# Tuning a nanobody against an MmcQ/YjbR family protein

The target is an MmcQ/YjbR family DNA-binding protein from Geodermatophilaceae, possibly just one domain of it. The site spans several helices, nearby loops and an extended stretch at the C-terminus.

Target sequence: MDVDAAAAAALALPGVTEADHHGRRSFRVGGGKVLATVPADGVLNVLVGEDLAHAVSAQPGVELLWWGQKLSGVRVELALVDAALLDELLQDAWARRAPAALRRPEP

Starting nanobody, 117 residues: QLQLVESGGGLVQAGGSMRLSCAASGFSSNDPFGWHRQAPGKQRELVAKISYYLIFYDDSVKGRFTISRDNTKNTVYLQMNSLKVEDTAVYYCAALVIGGDGAYEYWGQGTQVTVSS

Predicted structure:
């Protein structure tokens, strides 16, 4: 898939908006918490938890994303991943950051 | 209509096995599901979670419990082996559905598991 398809998937999540941040496209939820960024054409950083990052790191086009010594998510080559993988990555990053107002228990 | 219904609980001796089922009507194959438990006087805790790419177990159950999903039956299972008295709890199936206006948590009614020594 391409960056525009990935952006559409991110923006379909509740409360997600796109903003420019230091010359890069970023996707944010609630009070501006970043869940994904576009560091280059065809590439997406997704700030997933360590468990999911390790679980998917062997998939083609997926690399662990380090900020210093902290594992902060995955770097994804969008041409090599399908929608199911991207959706799970985006949903995990979203669920870790979504404010309580977007979390609604059903009866 | 989205619904979760647990079954399979009951009384079992320590060291025994039991399989819980969660009938999951109306959910997508990509929706994450979890089994949680609540022992008397304790907070509800996540026991196991299954999604498309991730299976997670709490450390207290690793090697003894197995979560699985049968998409043809719309059912999520928790196979519990080598049961201990401390596994006694009400077990709940849960799912998270992220829609256009928020995340919705769905919970079953719970099924009692009692492990006797």
């Amino acid at each position: 898939m391409d960056v525009d398809a990935a952006a559409a998937a991110a923006l379909a999540l509740p409360g997600v908006t796109e903003a420019d941040h230091h010359g890069r496209r970023s996707f944010r939820v609630g009070g501006g918490k970043v869940l994904a960024t576009v560091p280059a054409d065809g590439v997406l950083n997704v700030l997933v938890g360590e468990d999911l990052a390790h679980a998917v790191s062997a998939q083609p086009g997926v690399e662990l994303l380090w900020w210093g010594q902290k594992l902060s998510g995955v770097r994804v080559e969008l041409a090599l991943v399908d929608a199911a993988l991207l959706d799970e990555l985006l949903q995990d990053a979203w669920a870790r950051r979504a404010p309580a107002a977007l979390r609604r228990p059903e009866p | 209509q989205l619904q979760l219904v647990e079954s399979g609980g009951g009384l079992v001796q320590a060291g025994g096995s039991m399989r819980l089922s969660c009938a999951a009507s109306g959910f997508s194959s990509n929706d994450p599901f979890g089994w949680h438990r609540q022992a008397p006087g304790k907070q509800r805790e996540l026991v196991a979670k299954i999604s498309y790419y991730l299976i997670f177990y709490d450390d207290s159950v690793k090697g003894r419990f197995t979560i699985s999903r049968d998409n043809t039956k719309n059912t999520v299972y928790l196979q519990m082996n080598s049961l201990k008295v401390e596994d006694t709890a009400v077990y709940y199936c849960a799912a998270l559905v992220i829609g256009g206006d928020g995340a919705y948590e769905y919970w079953g009614q719970g099924t009692q598991v009692t492990v006797s020594s």

All structures and binding changes here are computed predictions, not measurements. Each step makes one mutation in the best design so far. Numbering runs sequentially along each chain and follows no antibody scheme.

## The CDR3 and CDR2 loops

Step 1 is p.Tyr106Asn in CDR3, which ranks lower for predicted binding when benchmarked against the starting design. A small amide replaces a broad aromatic ring, but neither design has a reliable placement on the target, so no particular contact can be blamed.

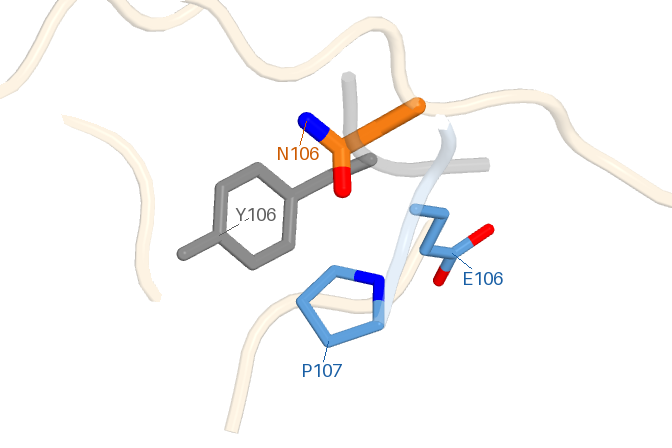
The p.Tyr106Asn site near target Glu106 and Pro107, with the old side chain gray, the new one orange and target residues blue. Only one of the repeated predictions is pictured each time, with dashes for its possible hydrogen bonds; the discussion ignores those that don't recur across predictions.

Step 2, p.Ser51Asn in CDR2, gives a weaker predicted binder than the start. Asparagine is still polar, but it is bulkier and has different hydrogen-bonding geometry. With the docking uncertain both before and after, contacts cannot explain the drop.

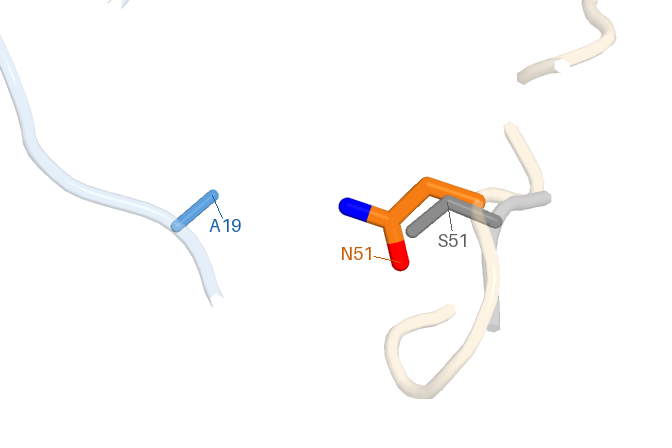
The p.Ser51Asn site near target Ala19, with the old binder laid onto the new pose.

Step 3 is p.Gly99Leu in CDR3, and binding-wise the prediction is essentially unchanged. Adding a hydrophobic side chain at this flexible position leaves the binding mode unresolved, and the binder keeps Gly99.

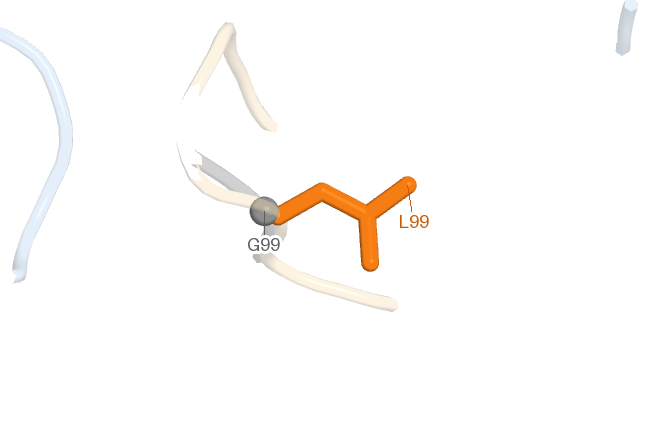
The p.Gly99Leu site, with no target residue close enough to draw.

In step 4, when p.Tyr104Asp is introduced into CDR3, the modelled complex is weaker. Losing aromatic surface or adding negative charge could each be costly, but neither version settles into a trustworthy pose. The start remains the best design so far.

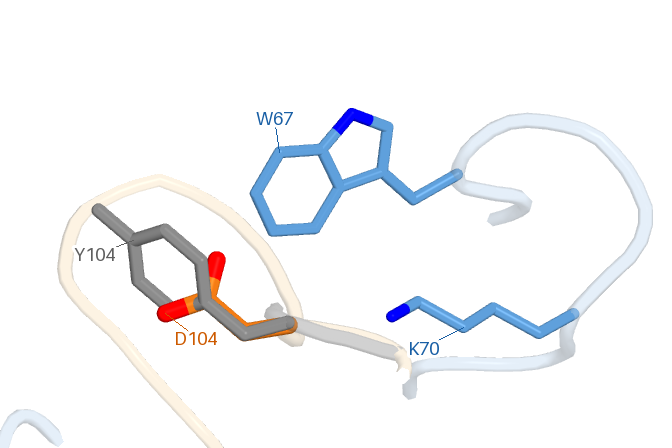
The p.Tyr104Asp site near target Trp67 and Lys70, with the old binder laid onto the new pose.

Step 5 is p.Ile98Phe in CDR3, and versus the start it is predicted to be a far stronger binder. The nanobody now has a well-defined placement, with its Phe98 nestled against target Leu13, Gln91 and Trp94. Both side chains are hydrophobic, so the gain probably reflects shape: a flat ring can cover more of this patch than a branched isoleucine. Phe98 is carried forward.

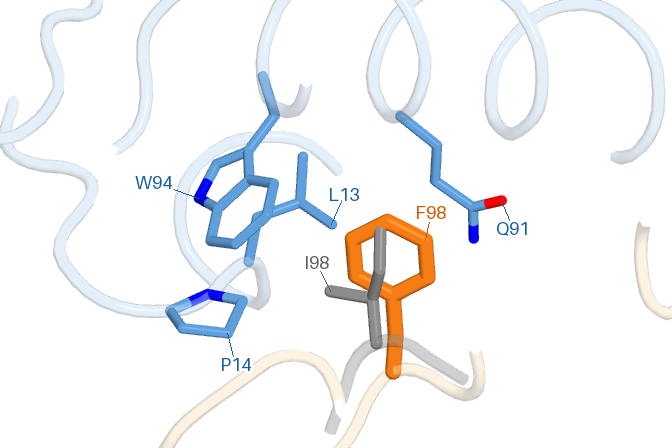
The p.Ile98Phe site with target Leu13, Pro14, Gln91 and Trp94.

## The helical face and the C-terminal stretch

Step 6 puts p.Phe56Lys in CDR2 up against the best design so far: the variant is predicted to bind tighter. Binder Phe56 rests against target Asp51 with no charge to offer it. Lysine keeps that packing and adds a salt bridge to the carboxylate, which is the likely source of the gain. Lys56 is kept alongside Phe98.

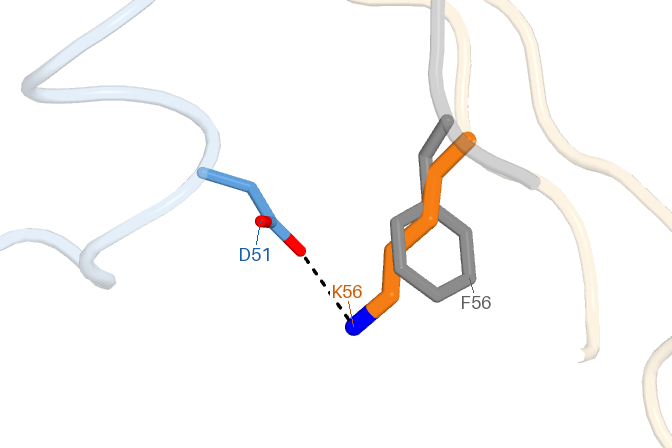
The p.Phe56Lys site beside target Asp51.

Step 7, p.Asp101Tyr in CDR3, ranks lower for predicted binding than the best design so far. Either residue makes a backbone hydrogen bond to target Arg104, so the ring adds no new contact. Meanwhile, binder framework residue Trp107 loses its backbone hydrogen bond to target Glu106, suggesting a shift in how the binder lies along the C-terminal stretch.

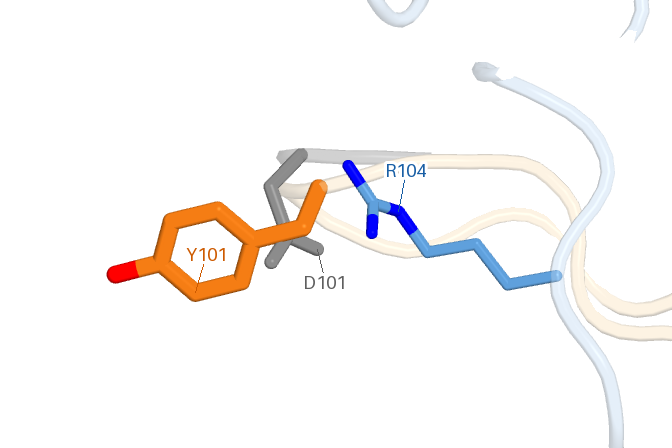
The p.Asp101Tyr site beside target Arg104.

Step 8 is p.Tyr53Arg in CDR2, a far weaker predicted binder when set against the best design so far. Binder Tyr53 lies against target Val56, Gln59, Leu85 and Glu88. Arginine retains the backbone hydrogen bond to Glu88 and finds a salt bridge with target Asp82, but gives up all that packing.

Elsewhere, binder Tyr52 gains contact with target Ala84, while binder Leu54 loses target Asp51 and binder Trp107 loses its bond to target Glu106. The new contacts apparently cannot repay these losses.

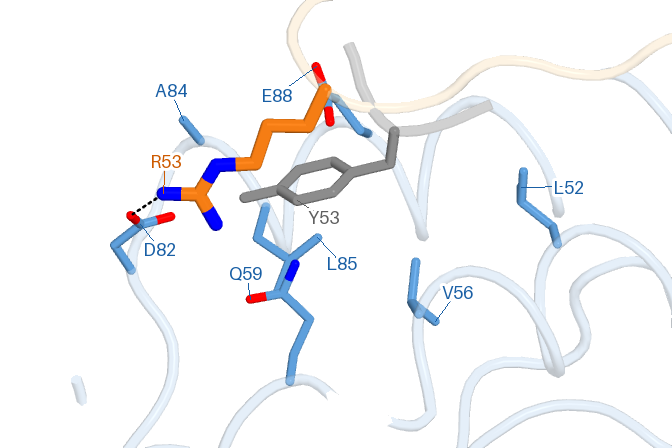
The p.Tyr53Arg site among target Val56, Gln59, Asp82, Ala84, Leu85 and Glu88.

Step 9 is p.Tyr106Lys in CDR3, and predicted binding is severely impaired. The tyrosine contacts target Glu106 and Pro107, whereas lysine touches and forms a salt bridge with the glutamate but leaves the proline. Binder Phe98 gains contact with target Pro14, and binder Asp101 gains a salt bridge with target Arg104.

However, binder Glu105 loses its salt bridge with target Arg103 and its backbone pairing with target Arg104 and Glu106. The ring may be helping to hold that pairing in place.

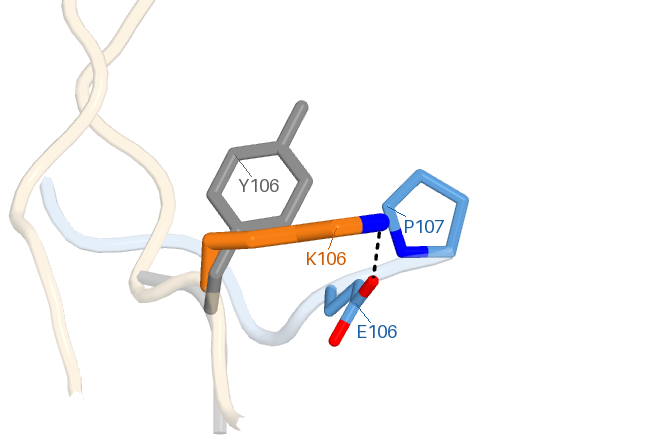
The p.Tyr106Lys site with target Glu106 and Pro107.

## CDR2 around target Glu88

In step 10, introducing p.Tyr52Asn makes the modelled complex tighter. Tyrosine and asparagine both make a backbone hydrogen bond to target Glu88, so the contacts do not explain the improvement. A compact polar residue may simply suit the loop better than a ring with no packing partner on the target. Asn52 joins Lys56 and Phe98 in the best design so far.

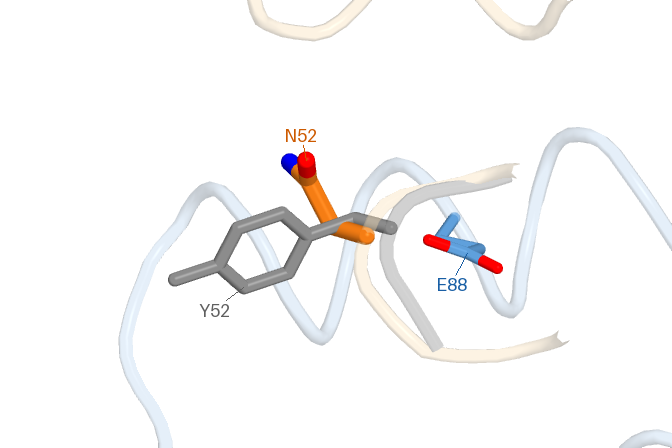
The p.Tyr52Asn site beside target Glu88.

Step 11 is p.Leu54Ile, expected to be much the weaker binder versus the best design so far. Leucine sits against target Asp51 and Leu52, and isoleucine touches both of these plus target Ala55. Over in CDR3, binder Glu105 loses its salt bridge with target Arg103. Branching closer to the backbone might alter how the nanobody sits, but the local contacts do not account for so large a penalty.

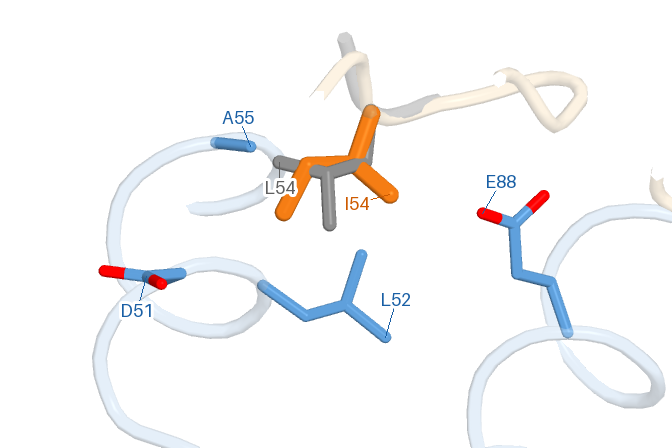
The p.Leu54Ile site with target Asp51, Leu52, Ala55 and Glu88.

Step 12 compares p.Tyr53Ser with the best design so far: the variant is predicted to bind far more weakly. Serine retains a hydroxyl but is too short to span target Val56, Gln59, Leu85 and Glu88 as tyrosine does. The nanobody can no longer be placed with confidence, which suggests that the ring anchors CDR2.

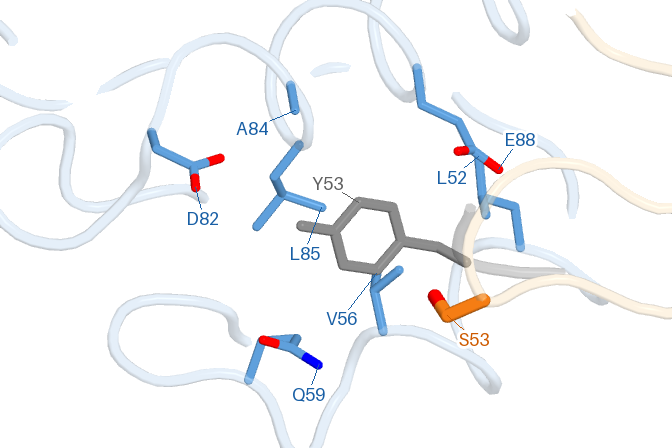
The p.Tyr53Ser variant laid onto the earlier design's pose, near target Val56, Gln59, Leu85 and Glu88.

## The C-terminal pairing and binder CDR1

Step 13, p.Glu105Lys in CDR3, ranks far lower for predicted binding than the best design so far. The glutamate forms a salt bridge with target Arg103 while its backbone pairs with those of target Arg104 and Glu106. Lysine puts a positive charge beside Arg103, and all those interactions disappear. Repulsion plausibly pushes the two backbones apart.

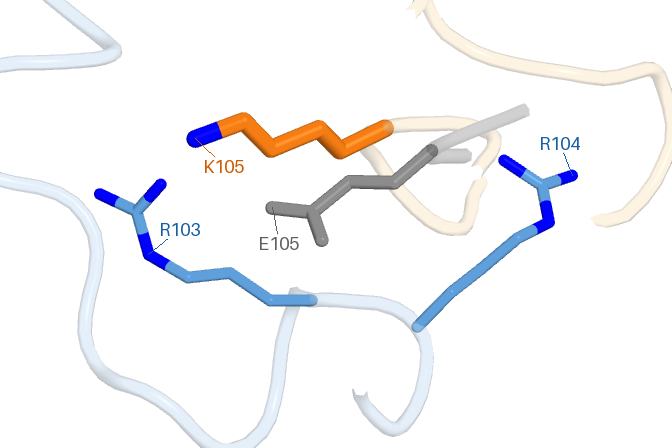
The p.Glu105Lys site with target Arg103 and Arg104.

Step 14, p.Phe33Met in CDR1, gives a roughly equivalent predicted binder and is not carried forward. Neither side chain touches the target consistently. Binder Lys56 loses its packing against target Asp51, and binder Glu105 loses its salt bridge with target Arg103. Since this costs so little, be wary of blaming that bridge alone for large drops in other variants.

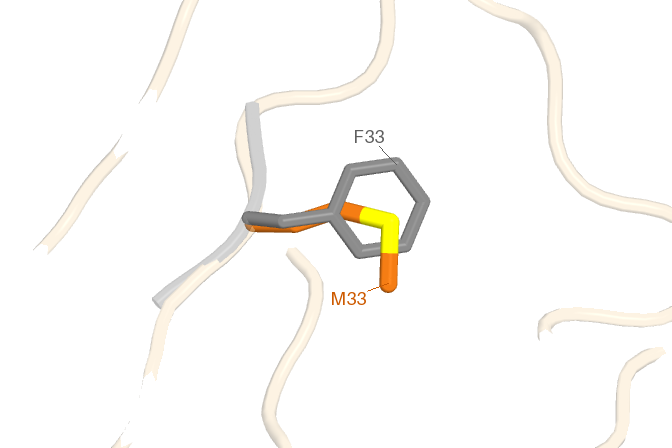
The p.Phe33Met site, with no target residue near enough to show.

## The patches at target Trp94, Asp51 and Leu85

Step 15 is p.Phe98Thr, and binding-wise the variant is predicted to be badly impaired. The ring's packing against target Leu13, Gln91 and Trp94 gives way to a contact with target Pro14 and a hydrogen bond to Gln91. Binder Leu54 also loses target Leu52, and binder Glu105 loses its bridge to target Arg103. A small polar residue seems unable to replace the surface that phenylalanine covers.

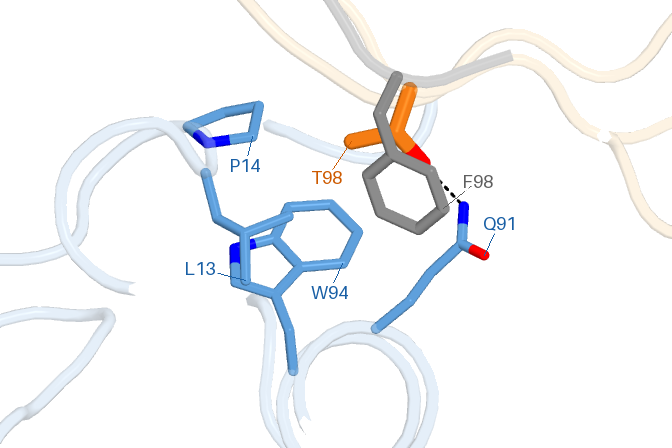
The p.Phe98Thr site with target Leu13, Pro14, Gln91 and Trp94.

In step 16, when p.Lys56Tyr is introduced, the computed complex is weaker. Tyrosine still leans on target Asp51 but cannot form the salt bridge. Both aromatic residues seen at this position rank below lysine, which points to charge as the useful feature.

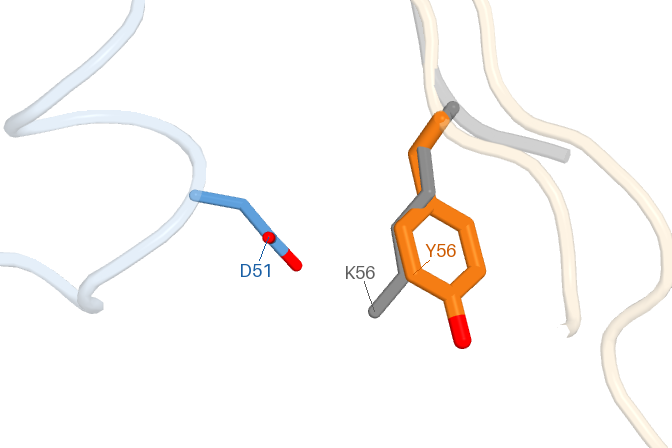
The p.Lys56Tyr site beside target Asp51.

Step 17 is p.Phe98Asp, predicted to be by far the weaker binder versus the best design so far. Without the ring against target Leu13, Gln91 and Trp94, the complex has no dependable pose. A short carboxylate is costly to strip of water and is probably a poor match for this largely nonpolar patch.

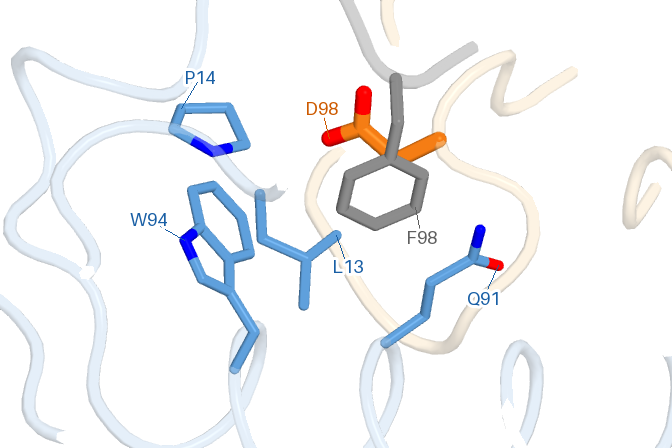
The p.Phe98Asp variant laid onto the earlier design's pose, near target Leu13, Pro14, Gln91 and Trp94.

Step 18 repeats p.Tyr53Arg, now next to binder Asn52: the variant is predicted to bind far more weakly than the best design so far. This time arginine keeps the packing against target Val56, Leu85 and Glu88, retains the backbone bond to Glu88 and adds a salt bridge to it. It loses target Gln59, however, and binder Asn52 loses its own backbone bond to Glu88. In both backgrounds, a flexible charged chain seems a poor substitute for the rigid ring.

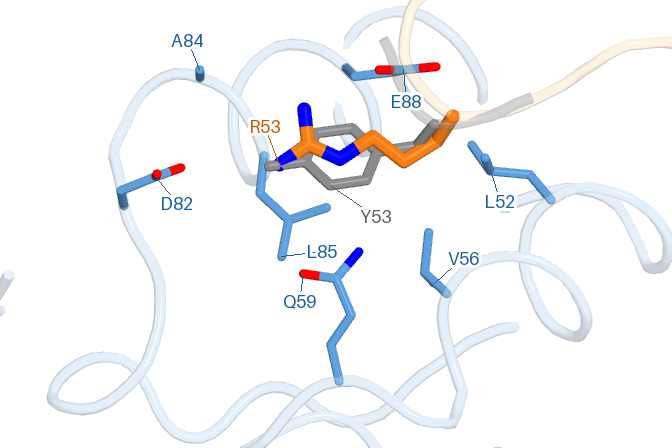
The p.Tyr53Arg site with target Val56, Gln59, Asp82, Leu85 and Glu88.

## The whole interface

The best design overall comes from step 10 and carries p.Tyr52Asn, p.Phe56Lys and p.Ile98Phe. It ranks far above the start for predicted binding, and its interface is modelled with confidence.

Final sequence: QLQLVESGGGLVQAGGSMRLSCAASGFSSNDPFGWHRQAPGKQRELVAKISNYLIKYDDSVKGRFTISRDNTKNTVYLQMNSLKVEDTAVYYCAALVFGGDGAYEYWGQGTQVTVSS

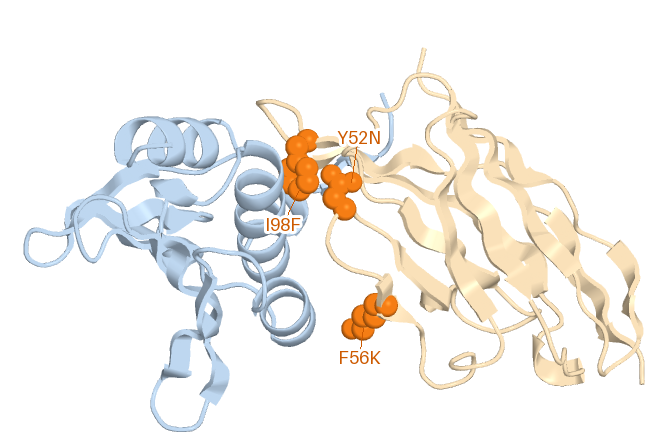
The final complex, with the target pale blue, the binder pale orange and the side chains that differ from the start as orange spheres.

The predictions favor a binder with two aromatic anchors: Phe98 against target Leu13, Gln91 and Trp94, and Tyr53 against target Val56, Gln59, Leu85 and Glu88. In the rest of CDR2, they favor compact polar Ser51 and Asn52 hydrogen-bonding to target Glu88, Leu54 against target Asp51 and Leu52, and positively charged Lys56 facing target Asp51.

Along the target's C-terminal stretch, they favor backbone pairing through binder Ala103 and Glu105, with the latter's negative charge beside target Arg103. Binder Asp101 and Trp107 add backbone hydrogen bonds, while the rings of binder Tyr104 and Tyr106 both contact target Pro107.

They disfavor small or charged replacements for these aromatic residues, a positive charge at binder position 105, isoleucine at 54, and rings at 52, 56 or 101. On this target, a new salt bridge is predicted to help where the existing packing and backbone bonds survive, and not where it comes at their expense.